The target was RNA polymerase subunit sigma from Bacillaceae.

Target sequence: MDKIEWKEWLERMVAGDQKAFQHIYELTSKDVFRTVSFLIEDQHDVDDIVNGVYIRMWKSIAKYDPQRPFSFWLHSLVVHEIQDWRRKLWRRFRILEKNKEFWQDQFYKTDEEVLHKETRSELLELVKTLSYKHREVIIMRYFHEYSLEEIGLLVGIPIGTVKSRLHTAHRQLRKEMGKLPVEEGEKINGF

Starting nanobody, numbered sequentially along the chain: QVQLQESGGGLVQAGGSLRLSCAASGTDSSFDIMGWYRQAPGKERELVAGIDLGGEKLYADSVKSRFTISRDNAKNTVYLQMNSLKPEDTAVYYCAALTVKDDETFYWGQGTQVTVSS

A model of the two together, with the target as the first chain:
Amino acid sequence: MDKIEWKEWLERMVAGDQKAFQHIYELTSKDVFRTVSFLIEDQHDVDDIVNGVYIRMWKSIAKYDPQRPFSFWLHSLVVHEIQDWRRKLWRRFRILEKNKEFWQDQFYKTDEEVLHKETRSELLELVKTLSYKHREVIIMRYFHEYSLEEIGLLVGIPIGTVKSRLHTAHRQLRKEMGKLPVEEGEKINGF
Amino acid sequence: QVQLQESGGGLVQAGGSLRLSCAASGTDSSFDIMGWYRQAPGKERELVAGIDLGGEKLYADSVKSRFTISRDNAKNTVYLQMNSLKPEDTAVYYCAALTVKDDETFYWGQGTQVTVSS
């Protein structure tokens, strides 16, 4: 879809057009779901996070800068939503003695049958063994092909931190695979 | 019924090391955060360390650099490696686990005694 058609749909969504929202959702939801699924270990959390991303998109679309690709902005919303999710979990964990503060915020999920996503790649399962901060930069670099500078902007960290996280992530992945040509030899086709 | 079972506590001389383990049973689900609290005699229970499913770690300032938390998600088990132990680390250590699925915010273990002699 060329940039002019995207601009028209986005302008309609800013004006409150629910058909435009539905159309953008249909075009982007597979990518958003896959991105969240790669980043989050527990698949039962994925649907709630994806829902939060689209609520954030609806509320924030007027702030989108059309000089940047829409997918970049949408992936920044994914990162922000996951960061908020993780921050809420850590806040609750640190306040264990105050049970009243936690019992009301937790339960929005019922027992639902969740469609199992096929695990297609041993490499993706290997990537999930990384800590979140290392997995995040690996996914943005290799699945979405963002530059180091773009990753820094998207995640909100200095480029030097992006580089060190990628280096550590590559070392961990090579260790798990039991194979390395270290200095020339990060695998081109894989994580 | 979810149960958390700690092990690895005991008596050790100052400067020594201990490794605590906490295995969860009674559920196939992973916990979003697992970790450790401790309570010394006459003091309030305090956070020692936590680790989430993604491997992000949190330590109390008093144990930073001396303690290392880790987890095995497949076994629903969390570990605390405690090095360079001090008499001030003497406490009952409680395993703690959090999931967003339950109305109860937290599960607690029964605690394991760690005593560091001078």

All structures and binding outcomes here were predicted by computation, and none was measured in an assay.

Benchmarked against the starting design, the first template, Ile51Pro + Thr99Ser + Lys101Arg + Asp103Pro ranked lower for predicted binding. In CDR3, Lys101 had rested on the target's His44 and Asp103 had grazed its Gln106, while Thr99 had no steady partner. Ile51 in CDR2 had only brushed the target's Trp90. The variant could not be placed reliably, perhaps because the prolines strained the binder's backbone.

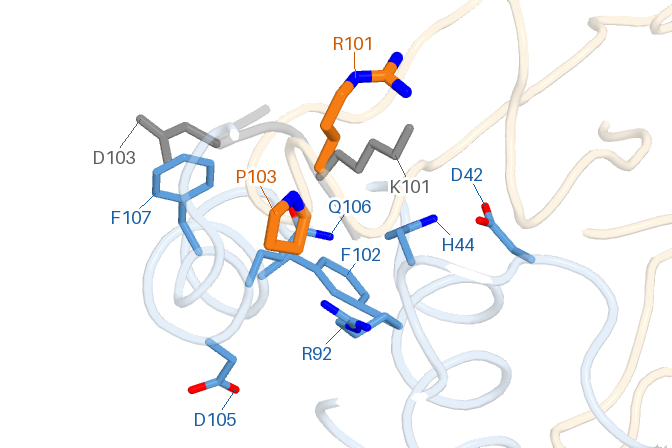
Lys101Arg and Asp103Pro overlaid on the template's pose near target His44 and Gln106, with old side chains gray, new ones orange and target residues blue. Here and below, any dashes link polar atoms that lie close in one sampled model; the text goes by what most predictions agree on, which may be fewer bonds.

For Ile33Trp + Gly55Lys, the computed binding verdict was strongly unfavorable. Ile33 in CDR1 had nestled against Leu89, Trp90 and Phe93, a hydrophobic face of a target helix, whereas Gly55 in CDR2 had no regular contact. No dependable pose emerged, and a bulky indole may not have fitted where isoleucine did.

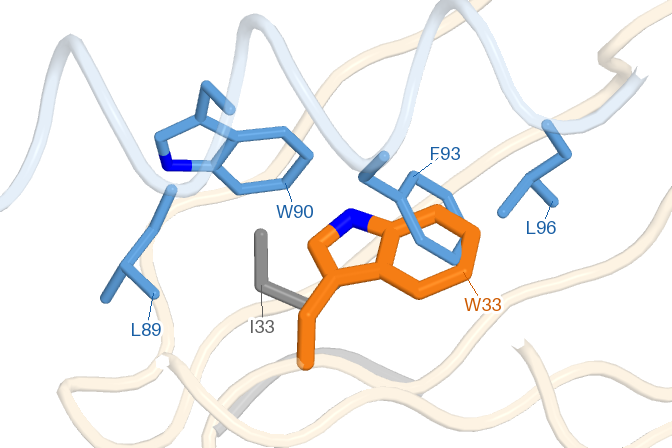
Ile33Trp overlaid on the template's pose beside target Leu89, Trp90 and Phe93.

As a result of Asp102Gly, predicted affinity increased. This CDR3 position held no steady contact before or after, but the pose shifted and the binder's Glu104 gained a salt bridge to the target's Arg92. The benefit was probably indirect, through the loop's shape or charge. The variant became the template.

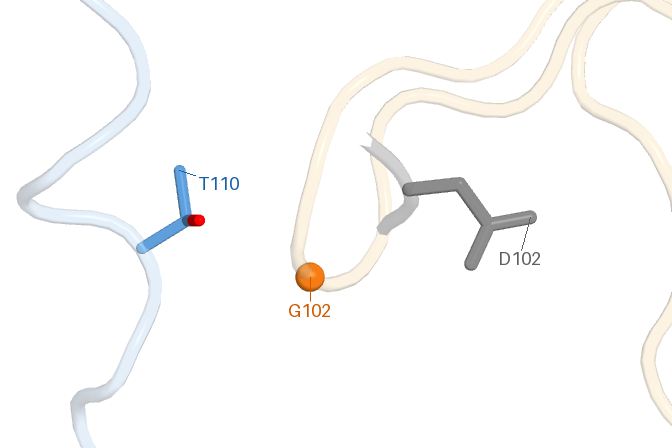
Asp102Gly near target Thr110, with the earlier binder overlaid on the new pose.

Against that template, Gly35Val + Gly102Ala ranked far lower for predicted binding. Gly35 in CDR1 had lain just within reach of the target's Phe93, and Gly102 had no lasting partner. The modelled complex was uncertain. A branched side chain at 35 could have taken space that the target's ring needed.

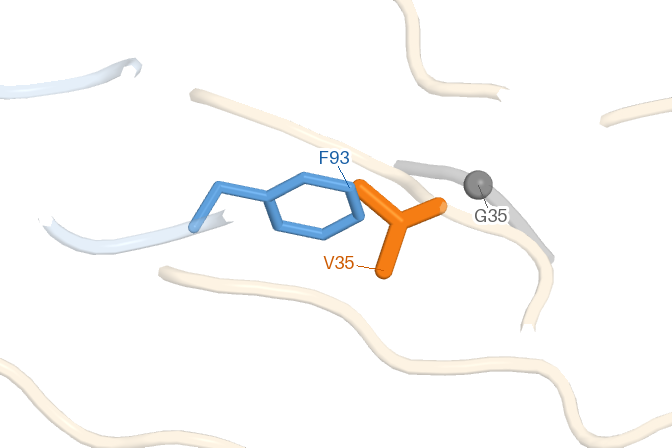
Gly35Val overlaid on the template's pose beside target Phe93.

Looking at Asp32Ile + Leu53His + Gly54Thr + Val100Gln, the predicted verdict was strongly unfavorable. Asp32 in CDR1 and Val100 in CDR3 had both leaned on the target's Leu89, with Asp32 close to the like charge of its Asp45. In CDR2, Leu53 had met the target's Glu41, and Gly54 had formed a backbone-to-backbone hydrogen bond with its Tyr132. Without a credible pose, the loss could not be traced to one mutation.

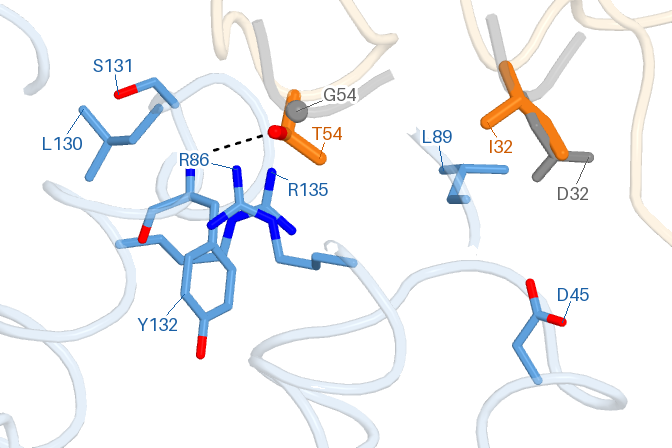
Gly54Thr and Asp32Ile with target Asp45, Leu89 and Tyr132.

With Leu58Glu + Gly102Val, computed affinity rose. Leu58 in CDR2 had lain against the target's Trp90 and Arg94. Glutamate kept the tryptophan contact and formed a salt bridge with the arginine, plausibly a better match for a site both aromatic and positive. Val102 only skimmed the target's Lys109, and in the shifted pose the binder's Lys101 paired with the target's Asp45. Both mutations were carried forward.

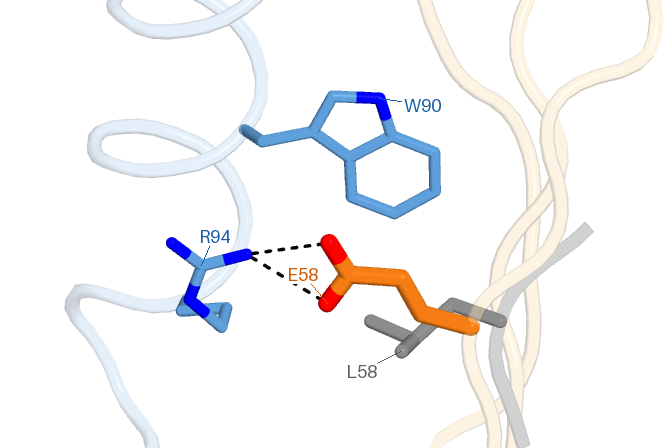
Leu58Glu beside target Trp90 and Arg94.

Benchmarked against the new template, Gly54Ala + Glu58Tyr ranked lower for predicted binding. Gly54's backbone had hydrogen-bonded to the target's Glu41 and Tyr132, but alanine merely rested on Tyr132. Tyr58 still met the target's Trp90, without the salt bridge to Arg94. As the pose moved, the binder's Leu53 left Glu41 and its Glu56 paired with the target's Arg86. That gain apparently did not cover the losses.

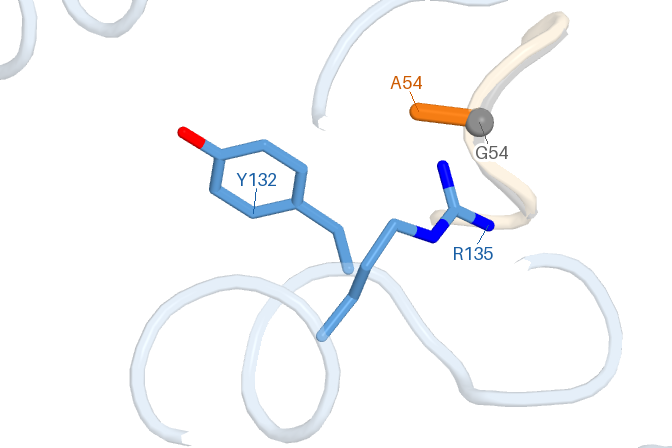
Gly54Ala near target Tyr132 and Arg135, with the earlier binder overlaid on the new pose.

For Asp32Asn + Lys57Thr + Val100Thr + Phe106Asp, the computed verdict was favorable. Asn32 replaced a likely repulsion from the target's Asp45 with a hydrogen bond. Thr100 also bonded to Asp45, giving up valine's contacts with the target's Trp85 and Phe107, and both new residues stayed on its Leu89. Position 57 in CDR2 still only brushed the target's Trp90, while Asp106 in CDR3 kept the target's Leu96 but lost Phe93.

Elsewhere, the framework's Tyr37 gained hydrogen bonds to the target backbone at Arg94 and Leu96, while the binder's Lys101 and Glu104 stopped packing on the target's Asp42 and Arg92, respectively. Neutral donors around Asp45 offered a plausible explanation, though this step isolated none of the mutations. All four entered the template.

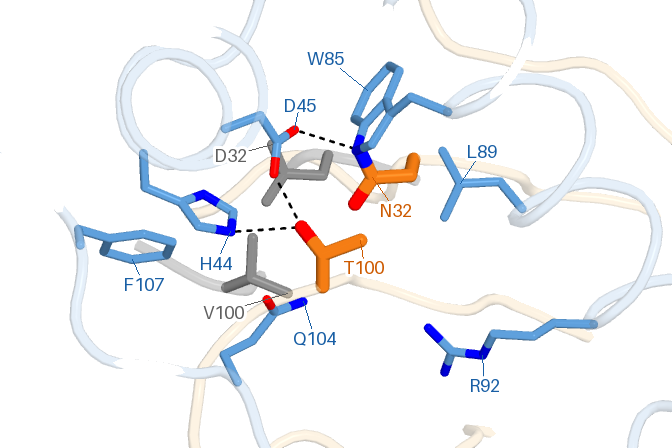
Val100Thr and Asp32Asn near target Asp45, Trp85 and Leu89.

As a result of Ser30His + Leu98Trp, predicted affinity fell sharply. Position 30 in CDR1 grazed the target's Asp42 either way. In CDR3, Trp98 kept leucine's contacts with the target's Arg92 and Phe93 and also reached Leu96. However, the binder's Tyr37 and Asp106 lost their hold on Leu96, and Thr100 left the target's Leu89. The larger ring seemed to gain its contact at its neighbors' expense.

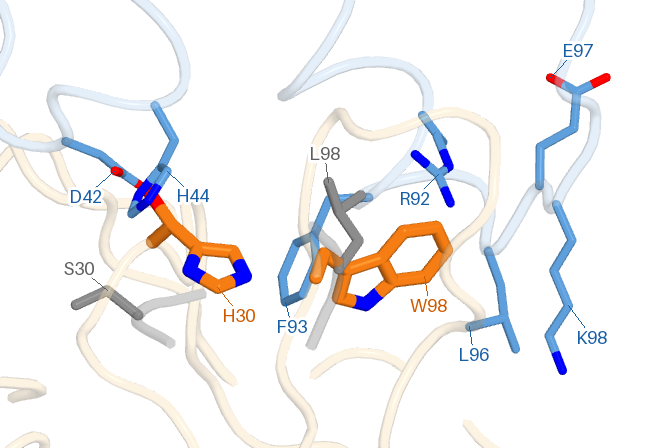
Leu98Trp and Ser30His with target Asp42, Arg92, Phe93 and Leu96.

Compared with the template, Ser29Phe + Lys101Arg ranked higher for predicted binding. Position 29 in CDR1 had no steady contact in either form. Arg101 kept lysine's contact with the target's His44 and added a salt bridge to its Asp42, although the binder's Thr100 slipped off the target's Leu89. The long guanidinium side chain probably suited this acidic patch, which suggested that the first step had suffered from its other mutations. Both changes were kept.

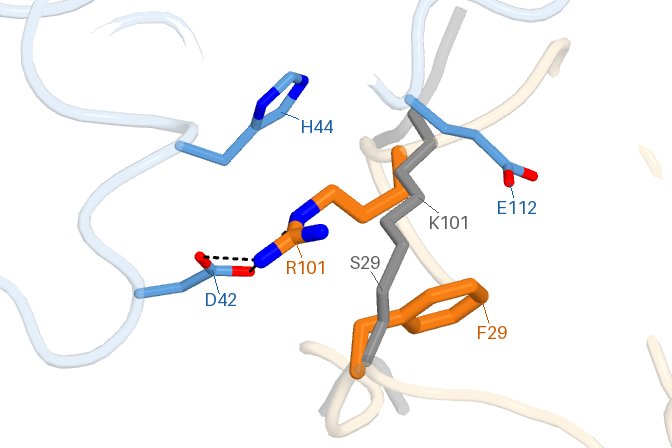
Lys101Arg and Ser29Phe with target Asp42, His44 and Glu112, the earlier binder overlaid on the new pose.

Looking at Ile33Glu + Thr100Val + Asp106Glu + Tyr107Phe, the computed verdict was strongly unfavorable. The mutations put a charge where Ile33 had met the target's hydrophobic helix face and removed the hydroxyl that bonded to its Asp45. Asp106 had touched the target's Leu96, and Tyr107 in CDR3 had only skimmed its Gln106. No reliable pose was found. The charge at 33 was the likeliest cause, since earlier templates had tolerated Val100.

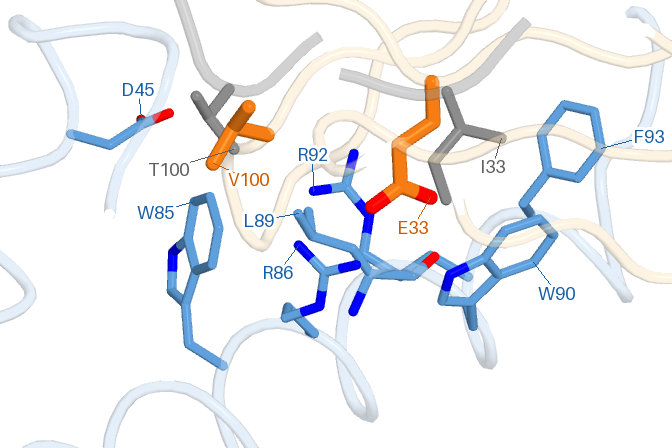
Ile33Glu and Thr100Val overlaid on the template's pose near target Asp45, Leu89, Trp90 and Phe93.

With Gly54Ser + Thr99Ser, modelled affinity dropped steeply. Position 99 stayed in marginal contact with the target's Arg92. Like alanine before it, Ser54 lay against the target's Tyr132 but lost glycine's backbone hydrogen bonds to that residue and Glu41. Even a small side chain appeared to prevent the close approach they required.

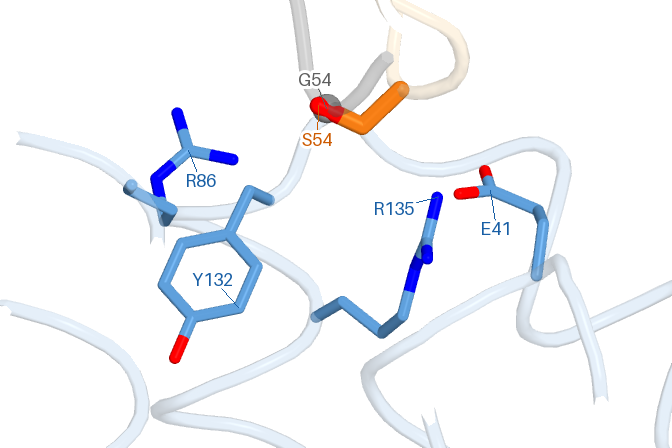
Gly54Ser with target Glu41, Arg86 and Tyr132.

Benchmarked against the same template, Phe31Ile + Gly54Ser ranked far lower for predicted binding. Neither residue at 31 in CDR1 engaged the target steadily. Ser54 again traded the backbone bonds for packing on the target's Tyr132, the pose shifted, and the binder's Arg101 lost its salt bridge to the target's Asp42. A similar result with a different companion mutation strengthened the case against serine.

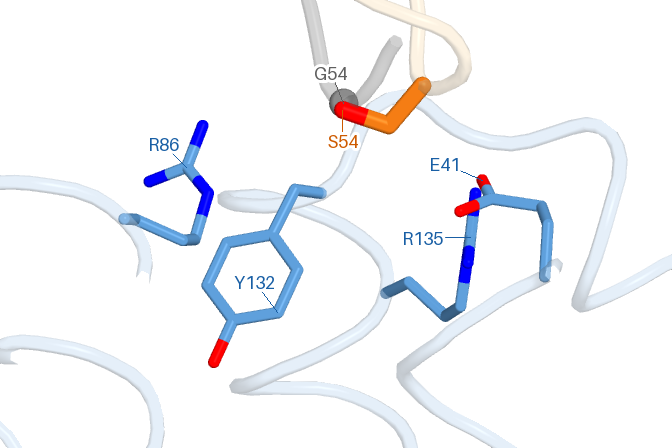
Gly54Ser among target Glu41, Tyr132 and Arg135.

For Asp52Gln + Glu56Leu + Thr100Lys + Thr105Leu, the predicted verdict was strongly unfavorable. Both CDR2 acids had formed salt bridges with the target's Arg86, and Asp52 had also hydrogen-bonded to its Trp90. Gln52 hydrogen-bonded to Arg86 and only packed on Trp90, while Leu56 lay against the target's Arg86 and Lys133. Lys100 swapped the hydrogen bond to the target's Asp45 for packing there and a salt bridge to its Asp48. Leu105 in CDR3 newly reached the target's Trp103, Asp105 and Gln106.

Meanwhile, the binder's Arg101 lost the target's Asp42 and His44, and Tyr37 lost its bond to the target's Leu96. The new contacts seemed a poor exchange for the established charge pairs.

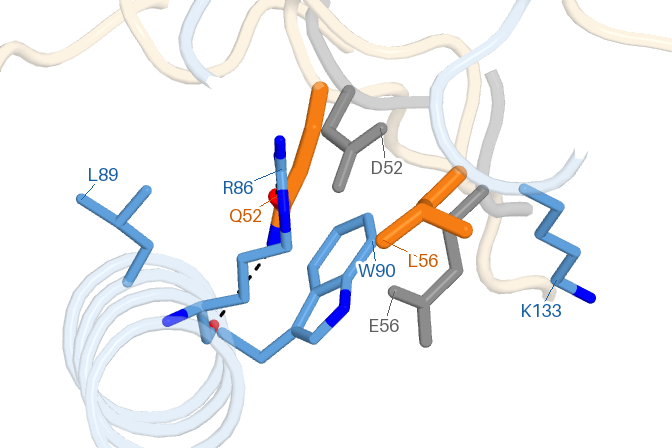
Asp52Gln and Glu56Leu near target Arg86, Trp90 and Lys133.

As a result of Ile33Pro + Tyr107Ile, computed affinity decreased greatly. Tyr107 had been peripheral, but Ile33 had sat on the target's Leu89, Trp90 and Phe93. As with tryptophan and glutamate at 33, no trustworthy pose resulted. Proline may have filled the site poorly or bent CDR1.

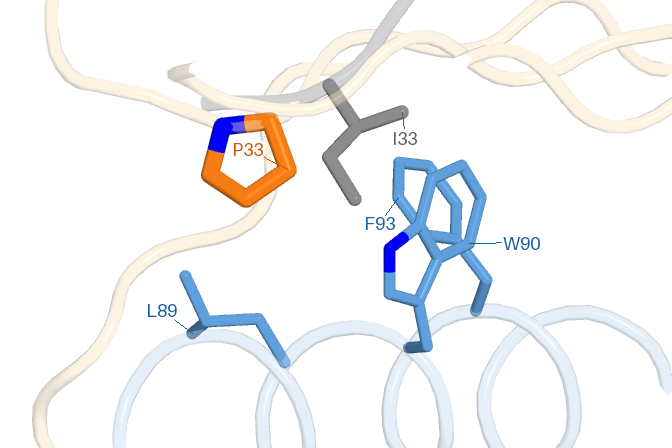
Ile33Pro beside target Leu89, Trp90 and Phe93.

Set against the template, Gly50Asn + Leu53His + Gly54Glu + Leu98Lys ranked far lower for predicted binding. Gly50 in CDR2 had lightly touched the target's Trp90 and Phe93, Leu53 and Gly54 had held its Glu41, and Leu98 had lain across its Leu89, Arg92 and Phe93. The variant's placement was too uncertain to show new contacts. An acid near Glu41 and a base near Arg92 could each have been repelled.

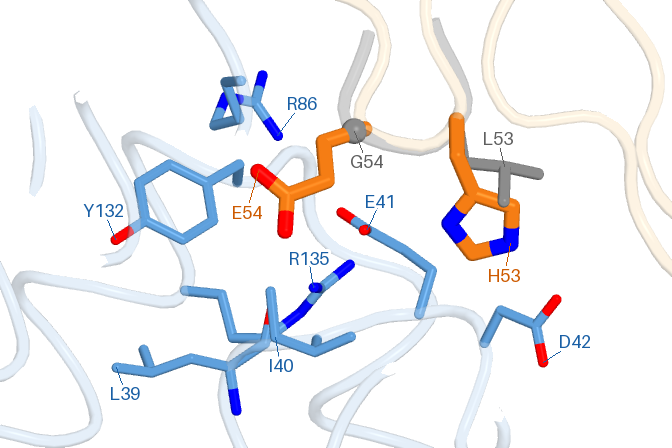
Gly54Glu and Leu53His overlaid on the template's pose near target Glu41, Asp42 and Tyr132.

The best design overall was the template left by the tenth step, carrying Ser29Phe + Asp32Asn + Lys57Thr + Leu58Glu + Val100Thr + Lys101Arg + Asp102Val + Phe106Asp. It ranked far above the start for predicted binding, with a confidently modelled interface.

Final sequence: QVQLQESGGGLVQAGGSLRLSCAASGTDFSFNIMGWYRQAPGKERELVAGIDLGGETEYADSVKSRFTISRDNAKNTVYLQMNSLKPEDTAVYYCAALTTRVDETDYWGQGTQVTVSS

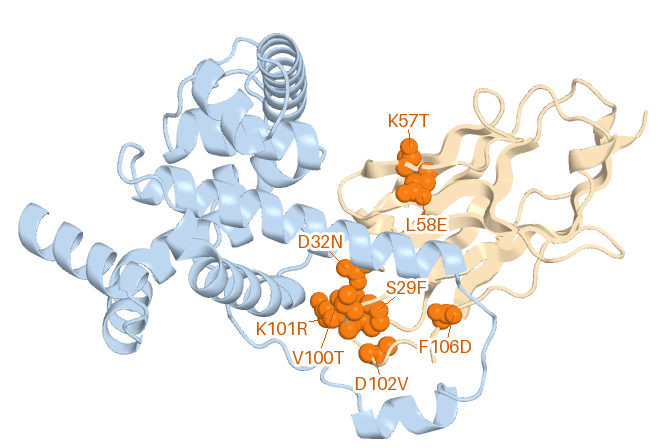
The whole final complex, with the target pale blue, the binder pale orange and side chains that differ from the start shown as orange spheres.

The predictions favored medium-sized aliphatic side chains, the binder's Ile33 and Leu98, on the target's hydrophobic face of Leu89, Trp90 and Phe93. Ala96 and the framework's Leu47 and Trp108 extended the packing, while Tyr37 bonded to the target backbone. Around that core they favored complementary polar groups: acids at binder positions 52 and 56 for Arg86, glutamate at 58 for Arg94, neutral donors at 32 and 100 for Asp45, and arginine at 101 for Asp42. Glycine at 54 kept backbone bonds to the target's Glu41 and Tyr132.

They disfavored any side chain tried at 54, replacing Ile33 or Leu98, filling the space at Gly35 or Gly50, and neutralizing the CDR2 acids. Because those mutations all came in combinations, the evidence was strongest where a pattern recurred, at Gly54 and Ile33.